Substitutions in a nanobody designed against threonylcarbamoyl-AMP synthase

The target is threonylcarbamoyl-AMP synthase from Dorcoceras hygrometricum, possibly one domain of it: MEDYAQEAVKVVKVGKVITVPTDTLYGFACSMDAVHRIYEIKGRKYTSPLAICVGDVEDIQHFVVTDHLPNGLLNSLLPGPVTLVLRRGVSSILEKSLNSGLESIGVRVPDCNFIRLIARGSGSALALTSANLSGHTSSLDIKDFENLWKYCAYIYDGGVIPSDRAGSRVVDLTEP

The starting nanobody, numbered sequentially and not by an antibody scheme: EVQLVESGGGLVQAGGSLRLSCVASGITDSGGNMAWYRQPPGNERDWVATIIGGLTSYADSVKGRFTVSRDNAKNTLYLQMNSLEPEDTATYYCWDAIDDIWGQGTLVTVSS

Predicted structure:
Amino acid sequence: MEDYAQEAVKVVKVGKVITVPTDTLYGFACSMDAVHRIYEIKGRKYTSPLAICVGDVEDIQHFVVTDHLPNGLLNSLLPGPVTLVLRRGVSSILEKSLNSGLESIGVRVPDCNFIRLIARGSGSALALTSANLSGHTSSLDIKDFENLWKYCAYIYDGGVIPSDRAGSRVVDLTEP
Amino acid sequence: EVQLVESGGGLVQAGGSLRLSCVASGITDSGGNMAWYRQPPGNERDWVATIIGGLTSYADSVKGRFTVSRDNAKNTLYLQMNSLEPEDTATYYCWDAIDDIWGQGTLVTVSS
Repeated sequence: MEDYAQEAVKVVKVGKVITVPTDTLYGFACSMDAVHRIYEIKGRKYTSPLAICVGDVEDIQHFVVTDHLPNGLLNSLLPGPVTLVLRRGVSSILEKSLNSGLESIGVRVPDCNFIRLIARGSGSALALTSANLSGHTSSLDIKDFENLWKYCAYIYDGGVIPSDRAGSRVVDLTEP
Repeated sequence: EVQLVESGGGLVQAGGSLRLSCVASGITDSGGNMAWYRQPPGNERDWVATIIGGLTSYADSVKGRFTVSRDNAKNTLYLQMNSLEPEDTATYYCWDAIDDIWGQGTLVTVSS
């Protein structure tokens, strides 16, 4: 039986947005070159930084500056419900239009195999944001954002995410 | 390689009903977003209804009157339209989000 993750990779690679469960909230995910679709969904003047979802902790260094961090720090925080804010750096392979030229970006390796498999299969990282309109309540159930379903090529329903979860914890690692 | 063909349009009096069909040739994906849009004469194409997985969503103007459904065995998307109003007059298009393809449209005319 083929894994839903492999089908999701194909959908993402053709530039479509999907809904996926994470370890915190439902998210909208797409490839880096389709990030404009997320901005369209989230609303005019959406300026909040998007996160990227990386499939494996060891691959984070391809996207952001990590050489100032203590050994083992990344593996102590990730995978998990944490967004690490890190500097993009000059050697980053991330799309330049991501986050409107901001020097830093949020990085996630969620404790959720499904989205990690999709990130790995994409060959890079996924653009990731919460599945809600900007400034609205976080989404723990796909029914919480019914008005946004029409923008998604596929919805991956993982059930109700436990109500005791807020969004991810943000940890700023741009400086030592 | 996927083609969508709509049918079921026609002339109907206000208050009447029609059922539109959209037959997909080629692959079907029971979980993907399929939708109905409509384009009133001289206007932009407007979203009407979406079915994605087993979930349905509707534009406010058609809620309670229109029902979208899908028969995966027949690769067919349906739009049941009840309590039709003259403002529902439009060409109705079927859309498959994953392949980003449109049908050719079927005209619905609602007379007063």

All structures and binding effects here are predictions from computer-built interfaces, and none has been measured.

1. The first design is Ser57Lys, in CDR2, where the binder's serine rests against target Trp149. The variant is predicted to bind far less avidly than the parent sequence, which for now is the starting nanobody. No reliable bound arrangement emerges. One plausible reading is that a long, charged side chain is hard to accommodate where a small one sits beside the indole ring. Ser57 stays.

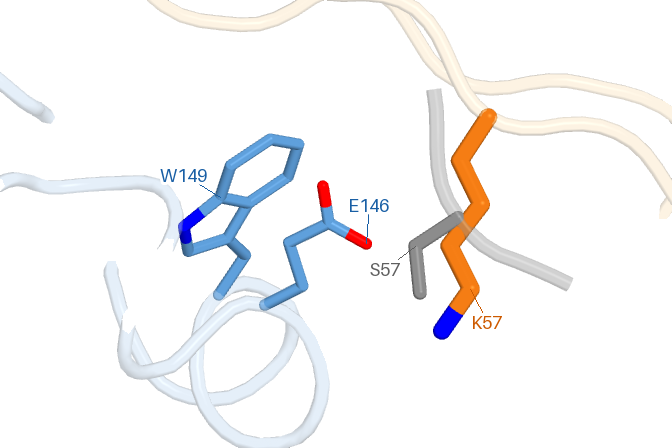
Ser57Lys near target Glu146 and Trp149, with the old side chain in gray, the new one in orange and target residues in blue. In every panel, a dashed line is a polar contact in that particular model; the description keeps to bonds found in a majority of the models.

2. Asp29Ser/Gly32Thr changes CDR1. The binder's Asp29 hydrogen-bonds to target Tyr154 and lies against it, while Gly32 only grazes target Ala153 and Tyr154. The model points to greatly impaired binding, with no convincing placement on the target. Threonine could crowd the interface or restrict a backbone shape that glycine allows, but this pair alone cannot tell us which substitution is responsible. Neither is kept.

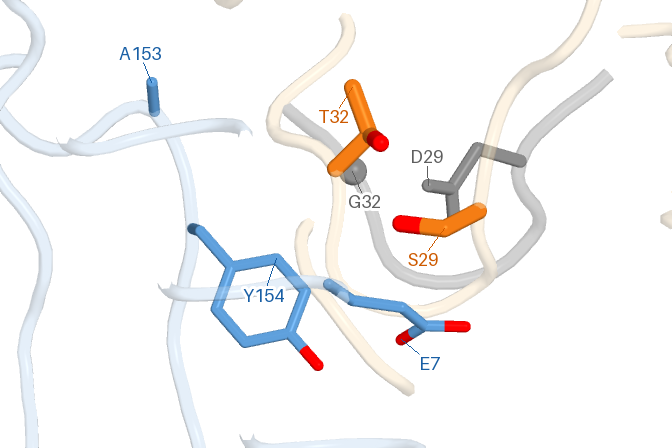
Asp29Ser/Gly32Thr with target Glu7, Ala153 and Tyr154.

3. Ile98Ser replaces a CDR3 side chain that leans on target Tyr154. In this variant, the binder's predicted hold is much weaker, and the complex cannot be modelled with confidence. Serine is short and polar, so the likely cost is the loss of nonpolar surface against the target. The parent sequence keeps Ile98.

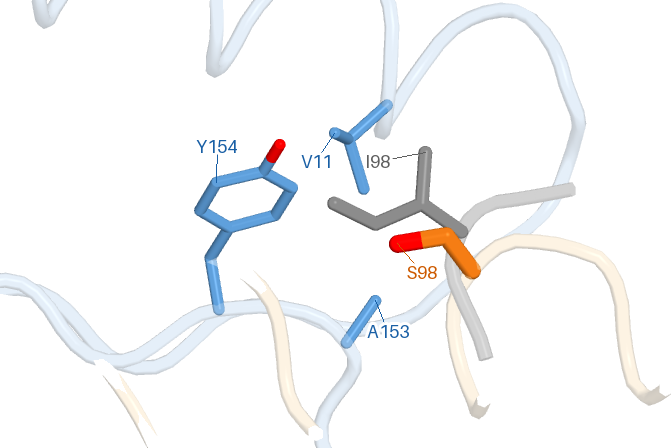
Ile98Ser with target Val11, Ala153 and Tyr154.

4. Gly31Lys/Asn33Lys puts two lysines into CDR1. The binder's Gly31 just brushes target Tyr154. Its Asn33 hydrogen-bonds to the backbone of target Lys150 and Cys152, and meets Ala153 through both packing and a backbone-to-backbone hydrogen bond. The predicted grip is loosened greatly, leaving no dependable binding geometry. Lysine probably cannot reproduce the bonds of a short amide so close to the target's main chain, although Lys31 may also contribute. Both substitutions are dropped.

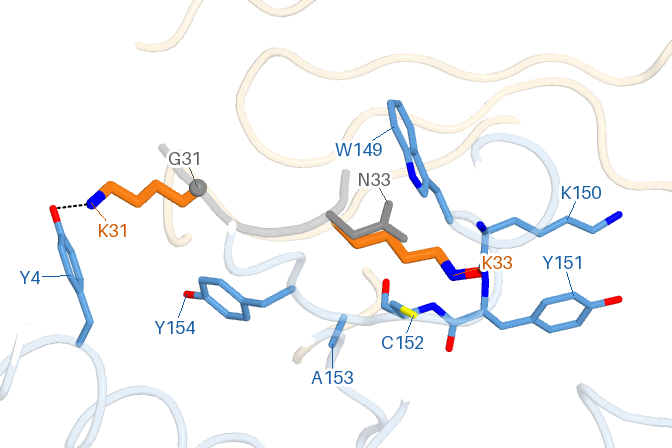
Gly31Lys/Asn33Lys with target Tyr4 and the stretch from Trp149 to Tyr154.

5. Next is Gly31Arg/Ile52Val. The binder's Gly31 has only its faint contact with Tyr154, whereas Ile52, in CDR2, sits against target Trp149, Tyr154 and Ile155. This variant is predicted to bind more avidly than the parent sequence. Arg31 forms a salt bridge with target Glu7 and lies along Tyr4 and Tyr154, while Val52 keeps Tyr154 and Ile155 but gives up Trp149. Reaching the helix that carries Tyr4 and Glu7 is an attractive explanation, though the two effects are not separated here. Both substitutions enter the parent sequence.

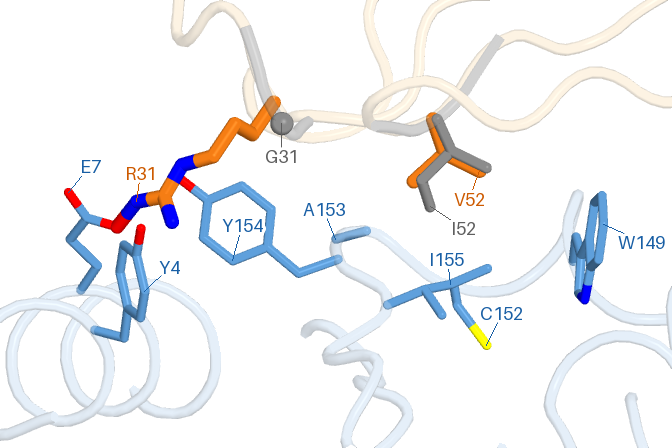
Gly31Arg/Ile52Val with target residues including Tyr4, Glu7, Trp149, Tyr154 and Ile155.

6. Leu55Pro/Ile98Tyr alters two hydrophobic contacts. The binder's Leu55, in CDR2, nestles against target Ile142, Trp149 and Ile155, and Ile98 now touches Ala153 and Tyr154. The calculation gives severely impaired binding and no trustworthy complex. Proline shortens the side chain and constrains the loop, while tyrosine needs more room than isoleucine, so either could be the cause. The parent sequence is unchanged.

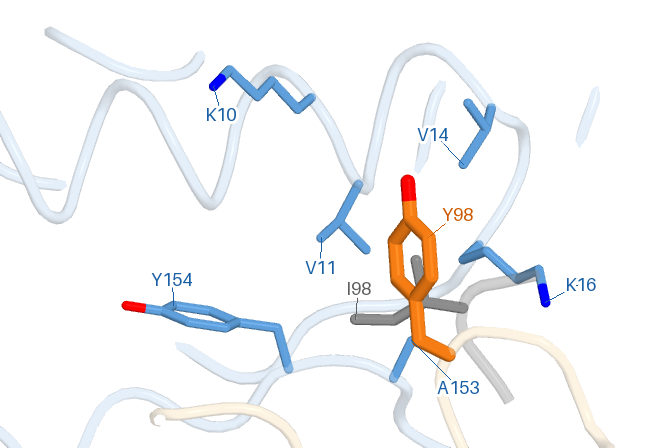
Ile98Tyr with target residues including Val11, Val14, Lys16, Ala153 and Tyr154.

7. In Leu55Trp/Trp95Glu, the binder exchanges the leucine facing Ile142, Trp149 and Ile155, along with a CDR3 tryptophan that makes only glancing contact with target Lys150. Its hold is predicted to be far weaker, and no clear binding mode is found. An indole may be too bulky at position 55, and losing Trp95 could disturb the nanobody's own packing. Any attraction between glutamate and Lys150 does not appear to compensate. Neither substitution is retained.

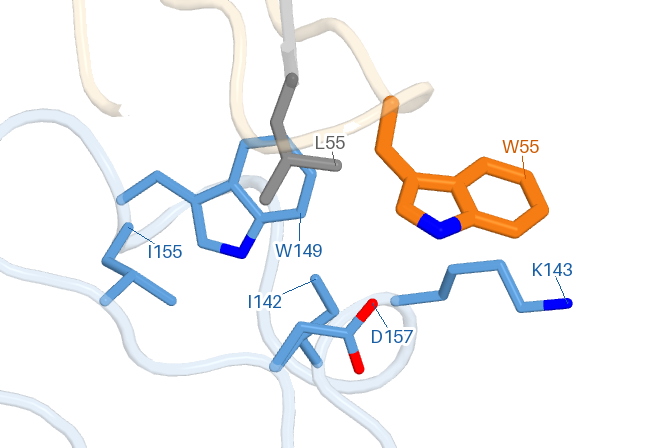
Leu55Trp with target Ile142, Lys143, Trp149, Ile155 and Asp157.

8. Asp29Ser is now tried alone. In the current parent sequence, Asp29 still touches and hydrogen-bonds to Tyr154, but it also lies near the like charge of target Glu7. The substitution tightens the predicted grip. Ser29 only skims Glu7 and Tyr154, so relief of repulsion probably outweighs the lost hydrogen bond. CDR3 adjusts too: the binder's Ala97 gains contact with Ala153 and loses a backbone hydrogen bond to target Lys16, and Ile98 leaves Tyr154. This casts suspicion on Gly32Thr in design 2, although the background there was different. Ser29 is carried forward.

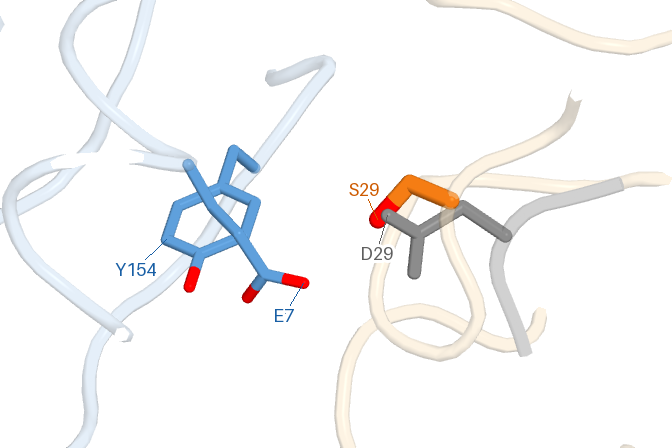
Asp29Ser with target Glu7 and Tyr154.

9. Gly54Arg/Asp99Asn changes one binder residue in CDR2 and one in CDR3, neither in sustained contact with the target. The variant is predicted to bind more avidly than the parent sequence. Arg54 and Asn99 make no lasting contact either, so the interface does not explain the gain. A more positive overall charge or altered loop preferences could matter, but both ideas are speculation. The pair joins the parent sequence.

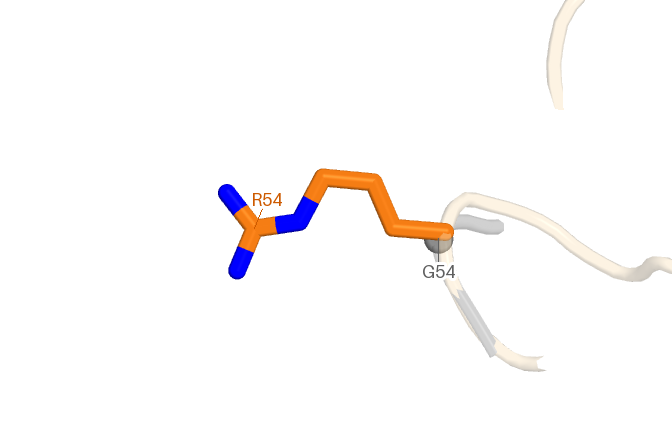
Gly54Arg, with no target residue close enough to be drawn.

10. Thr56Pro affects a CDR2 residue of the binder that has only marginal contact with target Trp149. Modelled binding is sharply impaired, with no credible docked arrangement. So small a contact is unlikely to account for this. More probably, proline, which lacks a backbone NH and restricts backbone angles, distorts the segment that presents the neighbouring Leu55. Thr56 stays.

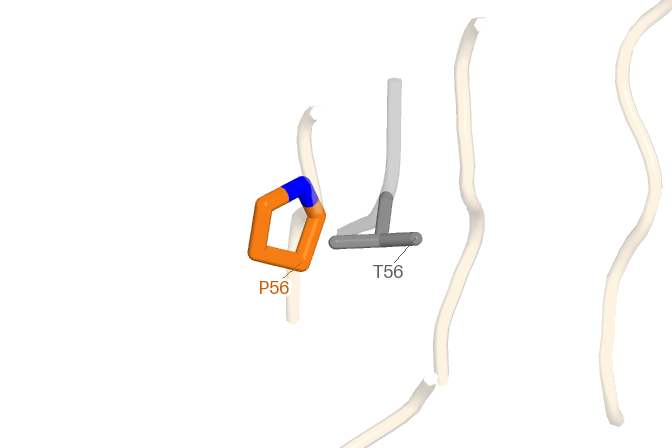
Thr56Pro, with no target residue near enough to be shown.

11. Arg31Gly restores the binder's original residue, removing an arginine that now lies against Tyr4 and Glu7 and forms a salt bridge with the latter. The predicted hold is weaker. Gly31 manages only a slight touch on Tyr154. Because this substitution comes alone, it shows that arginine is favored over glycine in this background, most likely for its charge pairing and packing on the target helix. It says nothing about whether Val52 helped in design 5. Arg31 is kept.

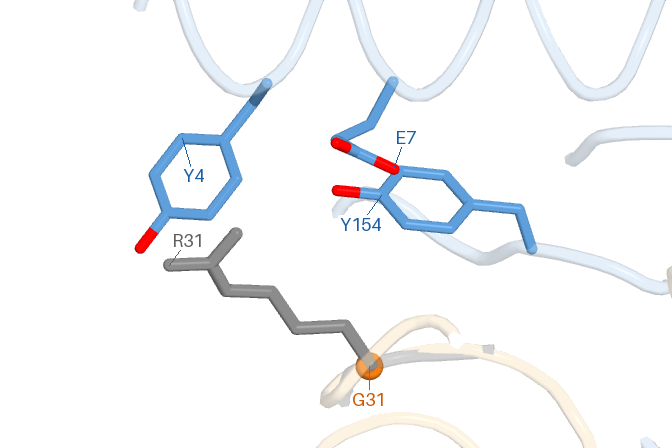
Arg31Gly with target Tyr4, Glu7 and Tyr154.

12. The binder is altered by Val52Pro/Ile98Val. Val52 contacts target Tyr154 and Ile155, and Ile98 by now rests on target Val11. The modelled grip is loosened considerably. Val98 still reaches Val11, while Pro52 keeps Ile155 but trades Tyr154 for Trp149. Elsewhere in the binder, Asn33 switches a hydrogen bond from the backbone of Lys150 to that of Trp149, Ser57 gains Trp149, and Leu55 loses Ile155. This suggests that proline shifts how CDR2 sits, though the smaller Val98 may share the blame. The pair is discarded.

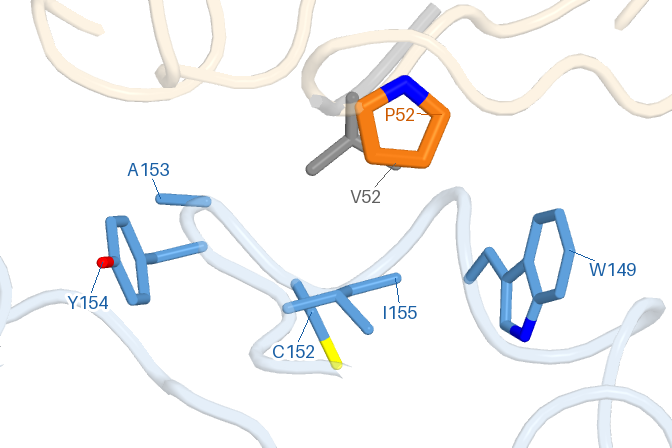
Val52Pro with target Trp149, Cys152, Ala153, Tyr154 and Ile155.

13. Arg31Lys/Asn33Leu replaces the binder's salt-bridge partner for Glu7 and its amide bonded to the backbone of Lys150 and Cys152. The variant is expected to bind much less avidly than the parent sequence. Lys31 touches Tyr4 and Tyr154 and makes a main-chain hydrogen bond with Ile155, but the salt bridge is gone. Leu33 keeps the backbone bond to Ala153 and lies against Trp149 and Lys150, yet its side chain cannot hydrogen-bond. Around them, the binder's Ser29 bonds to Glu7 and Ser57 meets Glu146 and Trp149, while Thr50 loses Lys150, Val52 loses Tyr154 and Leu55 loses Ile155. The new contacts seem a poor exchange for the old ones, and neither substitution is kept.

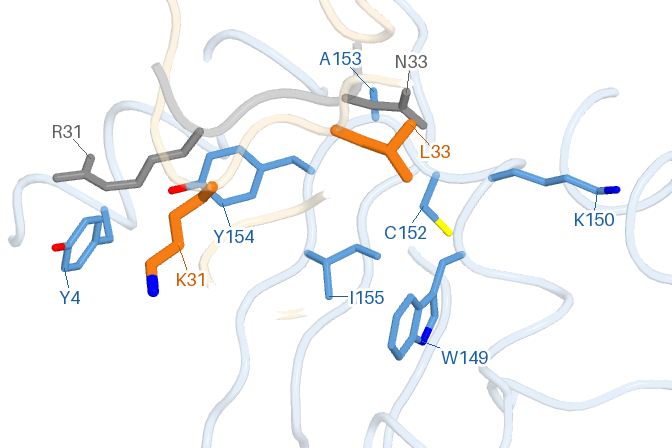
Arg31Lys/Asn33Leu with target residues including Tyr4, Trp149, Lys150, Cys152, Ala153 and Ile155.

14. Leu55Val shortens the binder side chain that spans target Ile142, Trp149 and Ile155. The prediction is heavily impaired binding, without a well-defined complex. Valine is still hydrophobic, so shape seems to matter: being shorter and branched next to the backbone, it may fail to reach across this patch or may strain the loop. Leu55 remains.

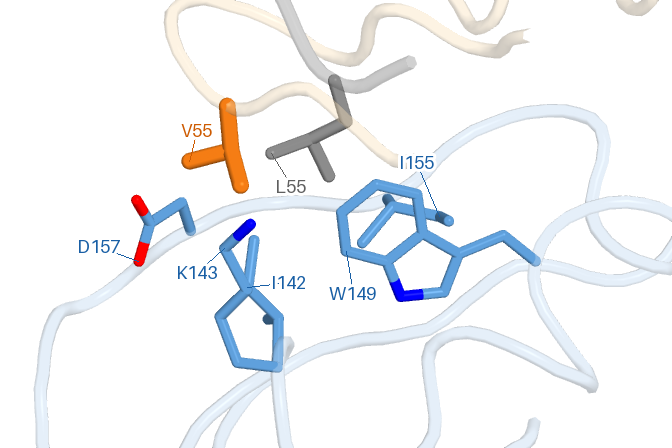
Leu55Val with target Ile142, Lys143, Trp149, Ile155 and Asp157.

15. Asn33Ser/Leu55Tyr changes both the binder's amide at the Lys150 to Ala153 backbone and its leucine on the hydrophobic patch. The computed hold is far weaker, and the binder finds no convincing position. Serine may be too short to make asparagine's bonds, and tyrosine too large for leucine's place, but their shares cannot be separated. The parent sequence stands.

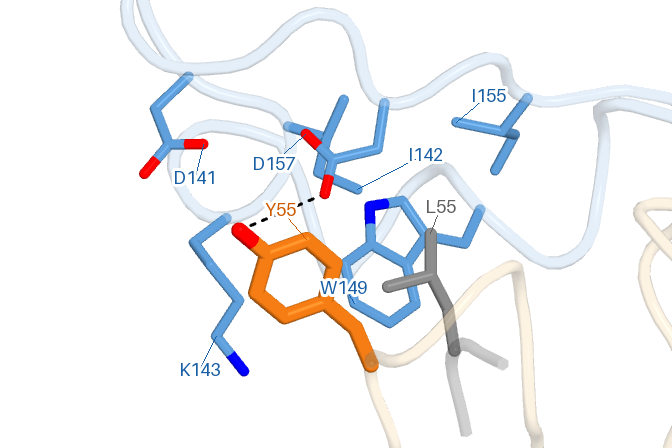
Asn33Ser/Leu55Tyr with target residues including Ile142, Lys143, Trp149 and Ile155.

The best design overall is design 9, which carries Asp29Ser/Gly31Arg/Ile52Val/Gly54Arg/Asp99Asn. It is predicted to bind far better than the starting nanobody, through a confidently modelled interface.

Its sequence is: EVQLVESGGGLVQAGGSLRLSCVASGITSSRGNMAWYRQPPGNERDWVATIVGRLTSYADSVKGRFTVSRDNAKNTLYLQMNSLEPEDTATYYCWDAINDIWGQGTLVTVSS

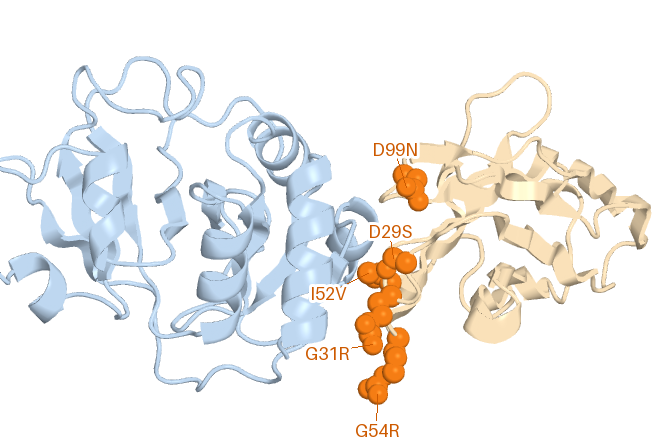
The final complex, with the target in pale blue, the binder in pale orange and the side chains that differ from the start as orange spheres.

For this target, the predictions favor a binder that combines close nonpolar packing with well-placed polar groups. The patch of target Ile142, Trp149 and Ile155 suits leucine at binder position 55, with a modest aliphatic residue at 52 beside Tyr154 and Ile155. The exposed target backbone from Lys150 to Ala153 suits asparagine at 33. Every replacement at 33 or 55 fares much worse, though only Leu55Val is tested alone. Near target Tyr4 and Glu7, the models prefer arginine at 31 and neutral serine at 29, and at 98 they prefer hydrophobic isoleucine, which ends up against Val11.

The binder's Trp47 and Thr50 against Lys150, Ala97 against Ala153, and Asp100 paired with Lys16 complete the interface, although none is varied. Arg54 and Asn99 are favored as a pair for reasons that remain unclear. The predictions argue against an acidic side chain beside Glu7, lysine at 57, serine at 98, a change of size at 55, and proline in this stretch of CDR2, even at a position that hardly meets the target.